Interviewer: The target is a coat protein from Leviviricetes: MAFADPQSVTINAVVTSLPRTSAGTNGGAFGTADGITKLSVSHAYGKRTRRSARIDFQKIAADTYNPTLNVKSSMSAYIVVDIPVTGFTITEQKYIVDALTLYLSASSGARTTQLLGGEV

The starting design is a 70-residue minibinder: SLLERVLSATFSGDDGSAYVFLFVFASPDDDDGERADQIFDELWDAYAETDGDEEALAEFMEKLMERMRE

In silico complex, binder last:
Amino acid sequence: MAFADPQSVTINAVVTSLPRTSAGTNGGAFGTADGITKLSVSHAYGKRTRRSARIDFQKIAADTYNPTLNVKSSMSAYIVVDIPVTGFTITEQKYIVDALTLYLSASSGARTTQLLGGEV
Amino acid sequence: SLLERVLSATFSGDDGSAYVFLFVFASPDDDDGERADQIFDELWDAYAETDGDEEALAEFMEKLMERMRE
Repeated sequence: MAFADPQSVTINAVVTSLPRTSAGTNGGAFGTADGITKLSVSHAYGKRTRRSARIDFQKIAADTYNPTLNVKSSMSAYIVVDIPVTGFTITEQKYIVDALTLYLSASSGARTTQLLGGEV
Repeated sequence: SLLERVLSATFSGDDGSAYVFLFVFASPDDDDGERADQIFDELWDAYAETDGDEEALAEFMEKLMERMRE
């Protein structure tokens, strides 16, 4: 089974539909036509397996020094799962991934805010 | 400037360790995202050949940060 077309993401309470833009054996991408928001899924196989899901976002704002110009800034956030070929079932892998995502999202994302602020 | 934040969780089993990373990169130039991906993939292959060695993981993370600043 493949990821559905379209996917969607919610950024600051805004739901954005992301139509598929590419598909391959080990990767797929989704995004808006203007390229502002993208979602990518990929896999790499070898002695270890790597799986990732990634959101890319562009922010466009007026230049501080010349407000008739626009400046693009980009940000990427992605989770990478690095697992041995054997030893963990898919269910066990999900428990581990869920632990991290819940840790970050709990308490209205307070841990995510701390991380982005540079706390250790 | 490039912003980089990494959080990881490690889970150990009899056949090795599993790692889950969160990476956050921010760039003032939209071209840096694709370059960051290429750097990540190049460094990952060397680490992955060690089958999850902790010293190799530390080296991967150090080189990743070093290359991202280039």

How does it sit?

Designer: The binder's second strand pairs with a target strand, making backbone hydrogen bonds from target Ser74 to Asp82. Binder Leu7, Phe11 and Val20 meet a hydrophobic helical surface that includes target Ile96, Leu100 and Leu104. The binder's first helix lies over the target's sheet, where binder Asp37 and Asp41 form salt bridges with target Arg54 and Arg50, respectively. All structures and outcomes here are computed predictions, not measurements.

Interviewer: Take phenylalanine 11 to tyrosine, phenylalanine 21 to leucine, aspartate 30 to glutamine and aspartate 37 to serine, together in the binder. Is predicted binding up, down or flat?

Designer: Down, and the mutant has no reliable placement. Originally, binder Phe11 rests on target Ile96, Phe21 covers target Val80, Asp37 pairs with target Arg54, and Asp30 is peripheral. Hydrophobic and charged contacts are disturbed at once, so no single mutation can be blamed.

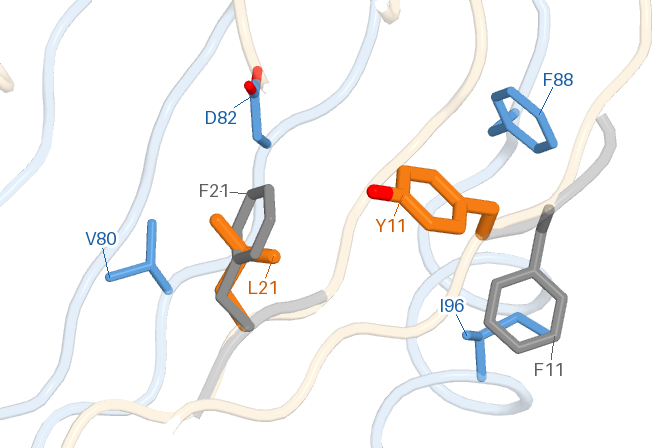
Phenylalanine 21 to leucine and phenylalanine 11 to tyrosine, with old side chains gray, new ones orange, and target Val80, Asp82, Phe88 and Ile96 blue. Dashes in these pictures mark polar contacts in a single prediction; a bond that most other predictions lack is treated as absent in the text.

Interviewer: Tighter or looser predicted binding after tyrosine 19 to histidine?

Designer: Tighter. This second-strand position keeps its backbone bond to target Asp82. Where tyrosine leans against the aspartate, histidine adds a hydrogen bond, so a smaller polar ring may suit that charged neighbour. This becomes the working design.

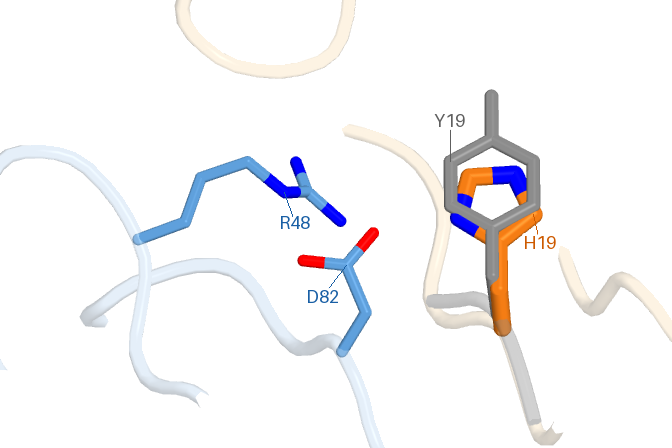
Tyrosine 19 to histidine, with target Arg48 and Asp82.

Interviewer: Is phenylalanine 21 to methionine a predicted downgrade from the working design?

Designer: Yes, a downgrade, with no dependable pose. Methionine is hydrophobic and could make the same backbone bond to target Val80, but it is flexible. Since the leucine-containing mutant also loses its pose, I infer that the broad, rigid ring matters here.

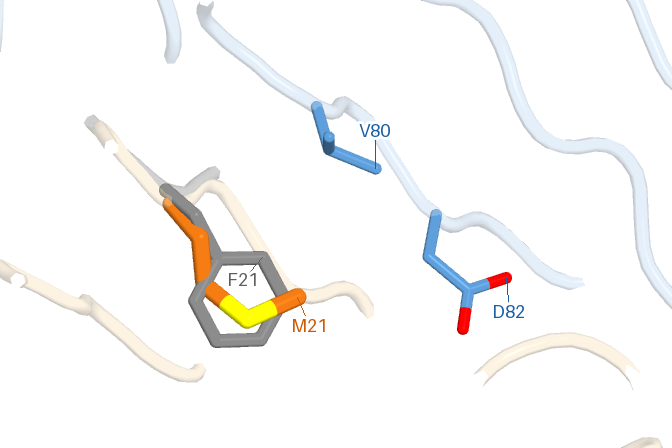
Phenylalanine 21 to methionine, with target Val80 and Asp82.

Interviewer: Up, down or flat in the prediction after serine 12 to arginine?

Designer: Flat. Both side chains only graze target Phe88 from the binder's first strand, and the new charge finds no partner. Serine stays.

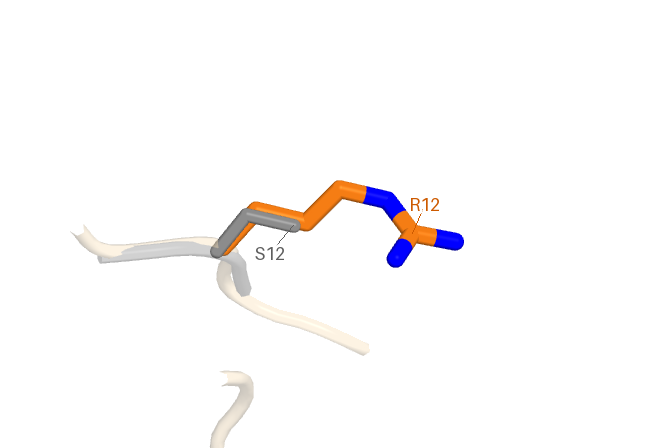
Serine 12 to arginine, with no target residue near enough to draw.

Interviewer: Is binding modelled as tighter or looser with aspartate 37 to glutamine plus alanine 48 to arginine?

Designer: Looser. In the first helix, binder Gln37 trades the salt bridge to target Arg54 for a hydrogen bond and packing. The binder's new arginine reaches the backbone of target Tyr45, but adds positive charge near target Lys47 and Arg48, which alanine hardly contacts. Either change could be costly on this basic surface, and both are dropped.

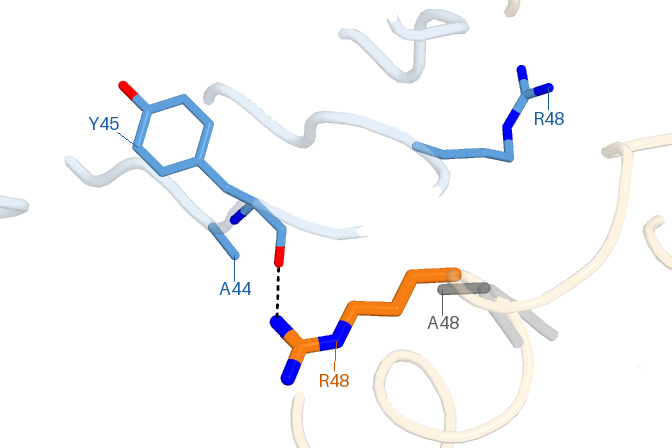
Alanine 48 to arginine in the binder, with target Ala44, Tyr45 and Arg48.

Interviewer: Should proline 28 to asparagine with glycine 33 to isoleucine count as a predicted downgrade?

Designer: No, an upgrade. Binder loop residue 28 exchanges a backbone hydrogen bond to target Ser73 for packing against it, and binder Asp30 gains a salt bridge to target Lys72. Binder Ile33 only skims the target, though replacing glycine may steady its helix. Their shares cannot be separated, and both join the working design.

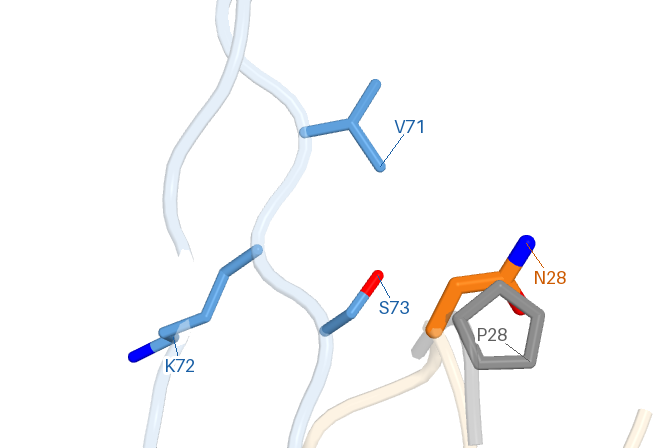
Proline 28 to asparagine, with target Val71, Lys72 and Ser73.

Interviewer: Aspartate 41 to asparagine with tryptophan 44 to tyrosine: predicted binding up, down or flat?

Designer: Down. Binder Asn41 offers target Arg50 a hydrogen bond in place of a salt bridge. Further along the helix, Tyr44 hydrogen-bonds to target Asp82 but lacks tryptophan's contact with target Val80. Lost charge or a smaller ring could be responsible, and neither mutation is kept.

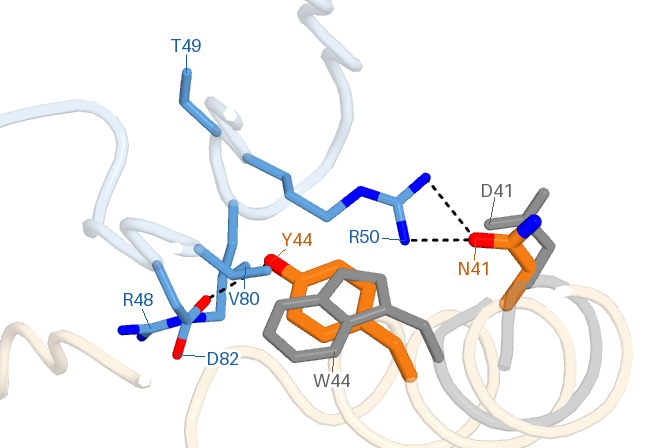
Tryptophan 44 to tyrosine and aspartate 41 to asparagine, with target Arg48, Thr49, Arg50, Val80 and Asp82.

Interviewer: Would you expect tighter or looser binding from serine 12 to asparagine?

Designer: Neither, really. Asparagine, like serine, remains at the fringe of target Phe88 and forms nothing new. The working design is unchanged.

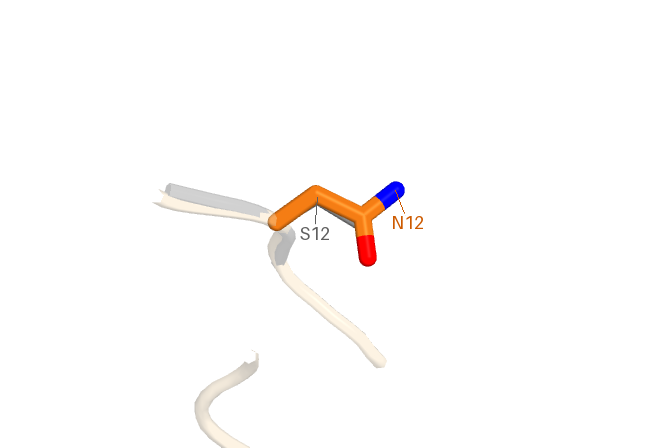
Serine 12 to asparagine, with no target residue within drawing range.

Interviewer: Consider aspartate 15 to glutamate, phenylalanine 25 to glutamine, tyrosine 47 to phenylalanine and glutamate 62 to arginine. Is that a computed downgrade?

Designer: No, an upgrade. The longer binder Glu15 keeps its loop contact with target Gly87 and reaches target Thr86 with a hydrogen bond. Binder Gln25 gives up packing against target Tyr78 and adds a hydrogen bond to target Ser76. Binder Phe47 still touches target Asp82, but both it and binder His19 lose their side-chain hydrogen bonds there. Position 62 stays clear of the target. The new polar contacts may help, but credit belongs to the set, which is carried forward whole.

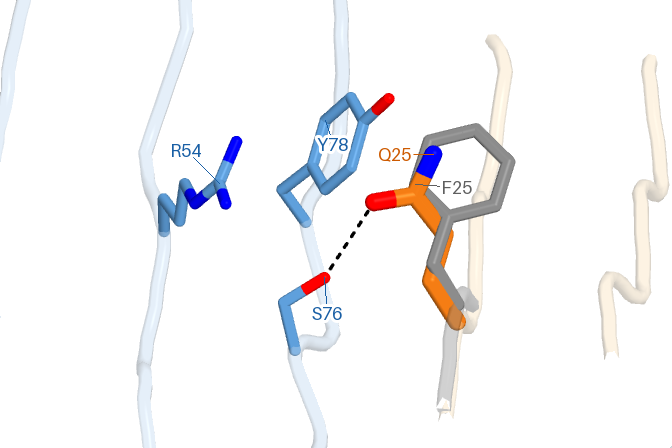
Phenylalanine 25 to glutamine, with target Arg54, Ser76 and Tyr78.

Interviewer: Does phenylalanine 11 to leucine send predicted binding up, down or flat?

Designer: Flat. Binder residue 11 shifts from target Ile96 to Phe88, while binder Ala9 picks up Ile96. That exchange of hydrophobic contacts may even out. Phenylalanine stays.

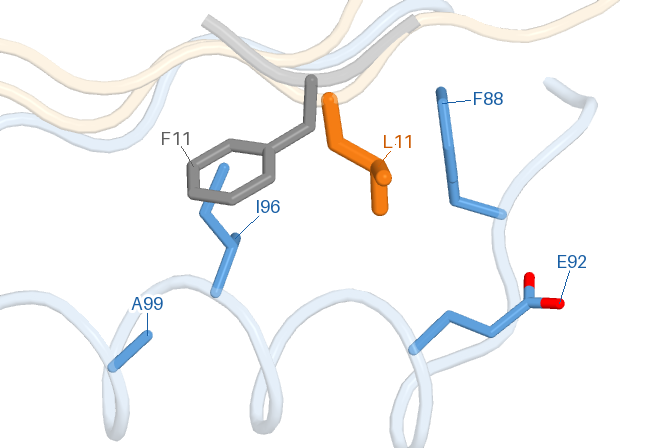
Phenylalanine 11 to leucine, with target Phe88, Glu92, Ile96 and Ala99.

Interviewer: Tighter or looser, as modelled, after arginine 5 to alanine, phenylalanine 11 to glutamine, glutamate 15 to glycine and tryptophan 44 to tyrosine?

Designer: Far looser. Binder Ala5 cannot make arginine's hydrogen bonds to the backbone of target Leu115 and Leu116. Gln11 leaves target Ile96 for Phe88, Gly15 lets go of the target loop, and Tyr44 again misses target Val80. The losses probably add up, though none is isolated. The mutant is discarded.

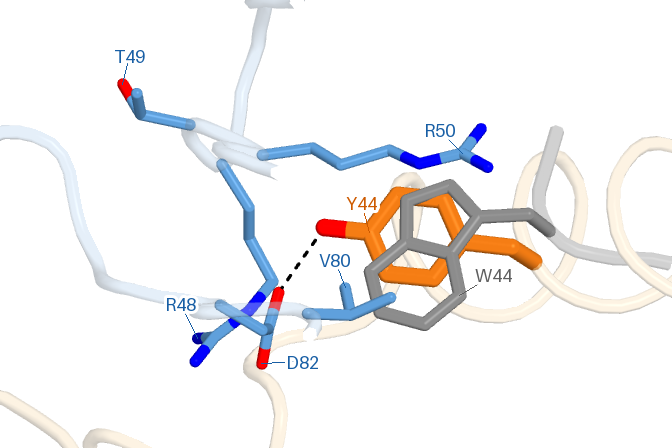
Tryptophan 44 to tyrosine, with target Arg48, Thr49, Arg50, Val80 and Asp82.

Interviewer: Is valine 6 to methionine, with glycine 16 to methionine, alanine 18 to tyrosine and valine 24 to tryptophan, a predicted downgrade?

Designer: Yes, a large one, and the model cannot place the binder with confidence. In the working design, Ala18 nestles against target Ile83 and Phe88, Val24 meets target Leu116, and Val6 and Gly16 make only glancing contact. Every replacement is bigger, so crowding is plausible, but I cannot say where.

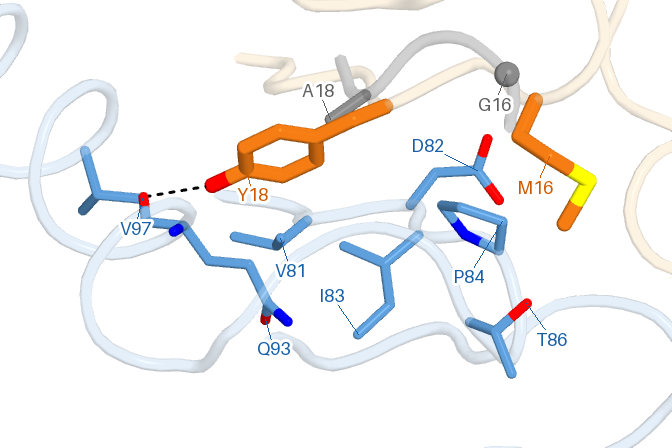
Alanine 18 to tyrosine and glycine 16 to methionine, with target Val81, Asp82, Ile83, Pro84, Thr86, Gln93 and Val97.

Interviewer: Up, down or flat for predicted binding after aspartate 51 to asparagine?

Designer: Flat. This binder loop residue loses its salt bridge to target Lys47 but keeps a backbone hydrogen bond to target Arg48. The charge pair seems to contribute little, perhaps because water competes for it. Aspartate is retained.

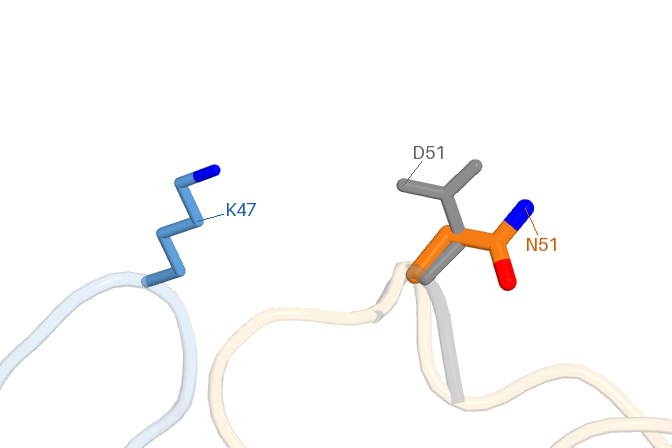
Aspartate 51 to asparagine, with target Lys47.

Interviewer: Does serine 12 to tyrosine make expected binding tighter or looser?

Designer: Looser. Tyrosine merely brushes target Phe88, as do serine and the tolerated arginine and asparagine, so the contacts do not explain the drop. Serine stays.

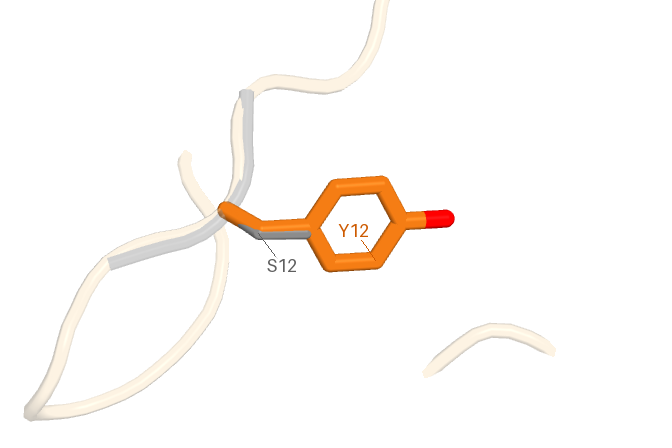
Serine 12 to tyrosine, with no target residue close enough to show.

Interviewer: Do the predictions make glutamate 4 to phenylalanine a downgrade?

Designer: No, an upgrade. Glutamate on the first strand has no lasting target contact, while phenylalanine lightly touches target Tyr78. Binder Phe40 also regains contact with that tyrosine, so a small aromatic cluster may be forming. The gain comes despite binder Gln25 losing its side-chain bond to target Ser76 and binder Asp41 losing its salt bridge to target Arg50. Phe4 enters the working design.

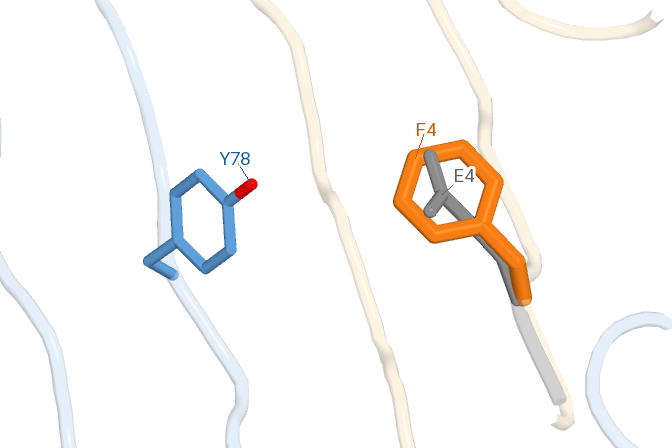
Glutamate 4 to phenylalanine, with target Tyr78.

Interviewer: Is computed binding up, down or flat after alanine 9 to valine?

Designer: Flat. Binder Ala9 has no persistent contact, and valine only just reaches target Leu100, apparently too lightly to matter. Alanine remains.

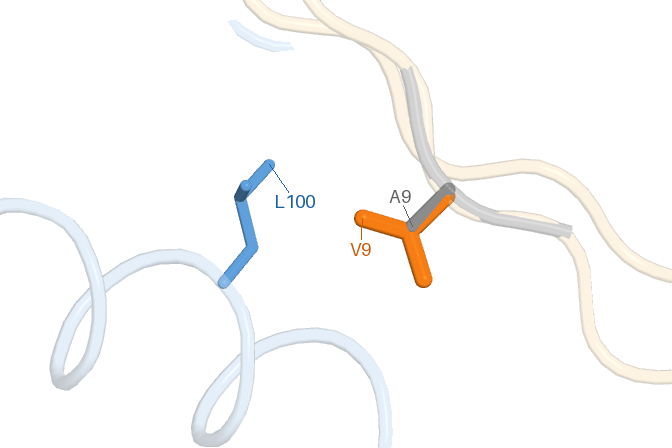
Alanine 9 to valine, with target Leu100.

Interviewer: Tighter or looser in the prediction after serine 17 to proline?

Designer: Neither, really. This second-strand position keeps its backbone hydrogen bond to target Arg48, which evidently does not need serine's hydroxyl. Binder Glu15 loses its bond to target Thr86 with little apparent cost. Proline is not adopted.

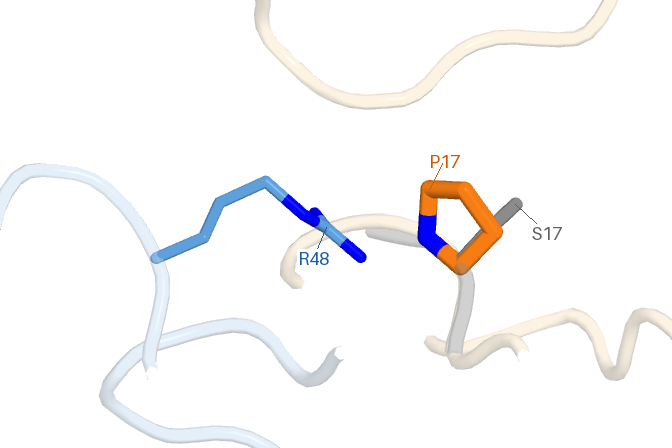
Serine 17 to proline, with target Arg48.

Interviewer: Which design comes out best overall?

Designer: The working design carrying Phe4, Glu15, His19, Gln25, Asn28, Ile33, Phe47 and Arg62. It is predicted to bind far better than the start, with a confidently modelled interface. Its sequence is: SLLFRVLSATFSGDEGSAHVFLFVQASNDDDDIERADQIFDELWDAFAETDGDEEALAEFMRKLMERMRE

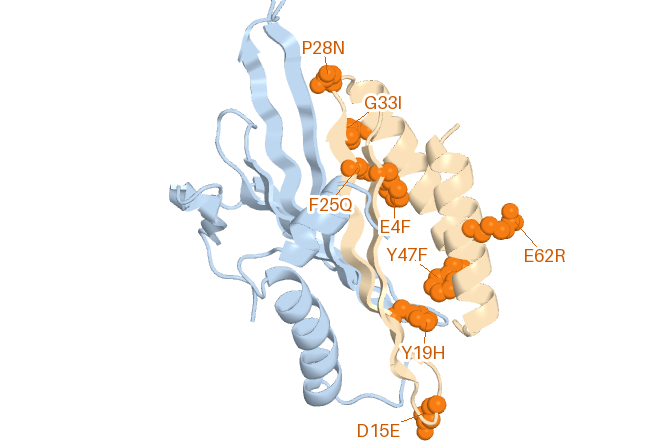
The whole final complex, with the target pale blue, the binder pale orange, and side chains that differ from the start as orange spheres.

Interviewer: What does this target want from a binder?

Designer: The predictions favor a strand paired along target Ser74 to Asp82, with phenylalanine at binder position 21 over target Val80 and histidine at 19 beside target Asp82. They also favor phenylalanine at 4 near target Tyr78. The best model covers the target's helices with hydrophobic binder residues 7, 11, 20 and 22, and leucine serves about as well as phenylalanine at 11.

Evidence from combined mutations is less certain. It favors keeping binder Arg5 for the target's backbone, Glu15 for the loop at target Thr86, Trp44 over target Val80, and an acid at 37 facing target Arg54. The salt bridges from binder positions 41 and 51 appear dispensable.

The predictions argue against replacing the ring at binder position 21 with an aliphatic chain or putting tyrosine at 12. More tentatively, they argue against bulk at binder positions 18 and 24, and against positive charge beside target Lys47 and Arg48.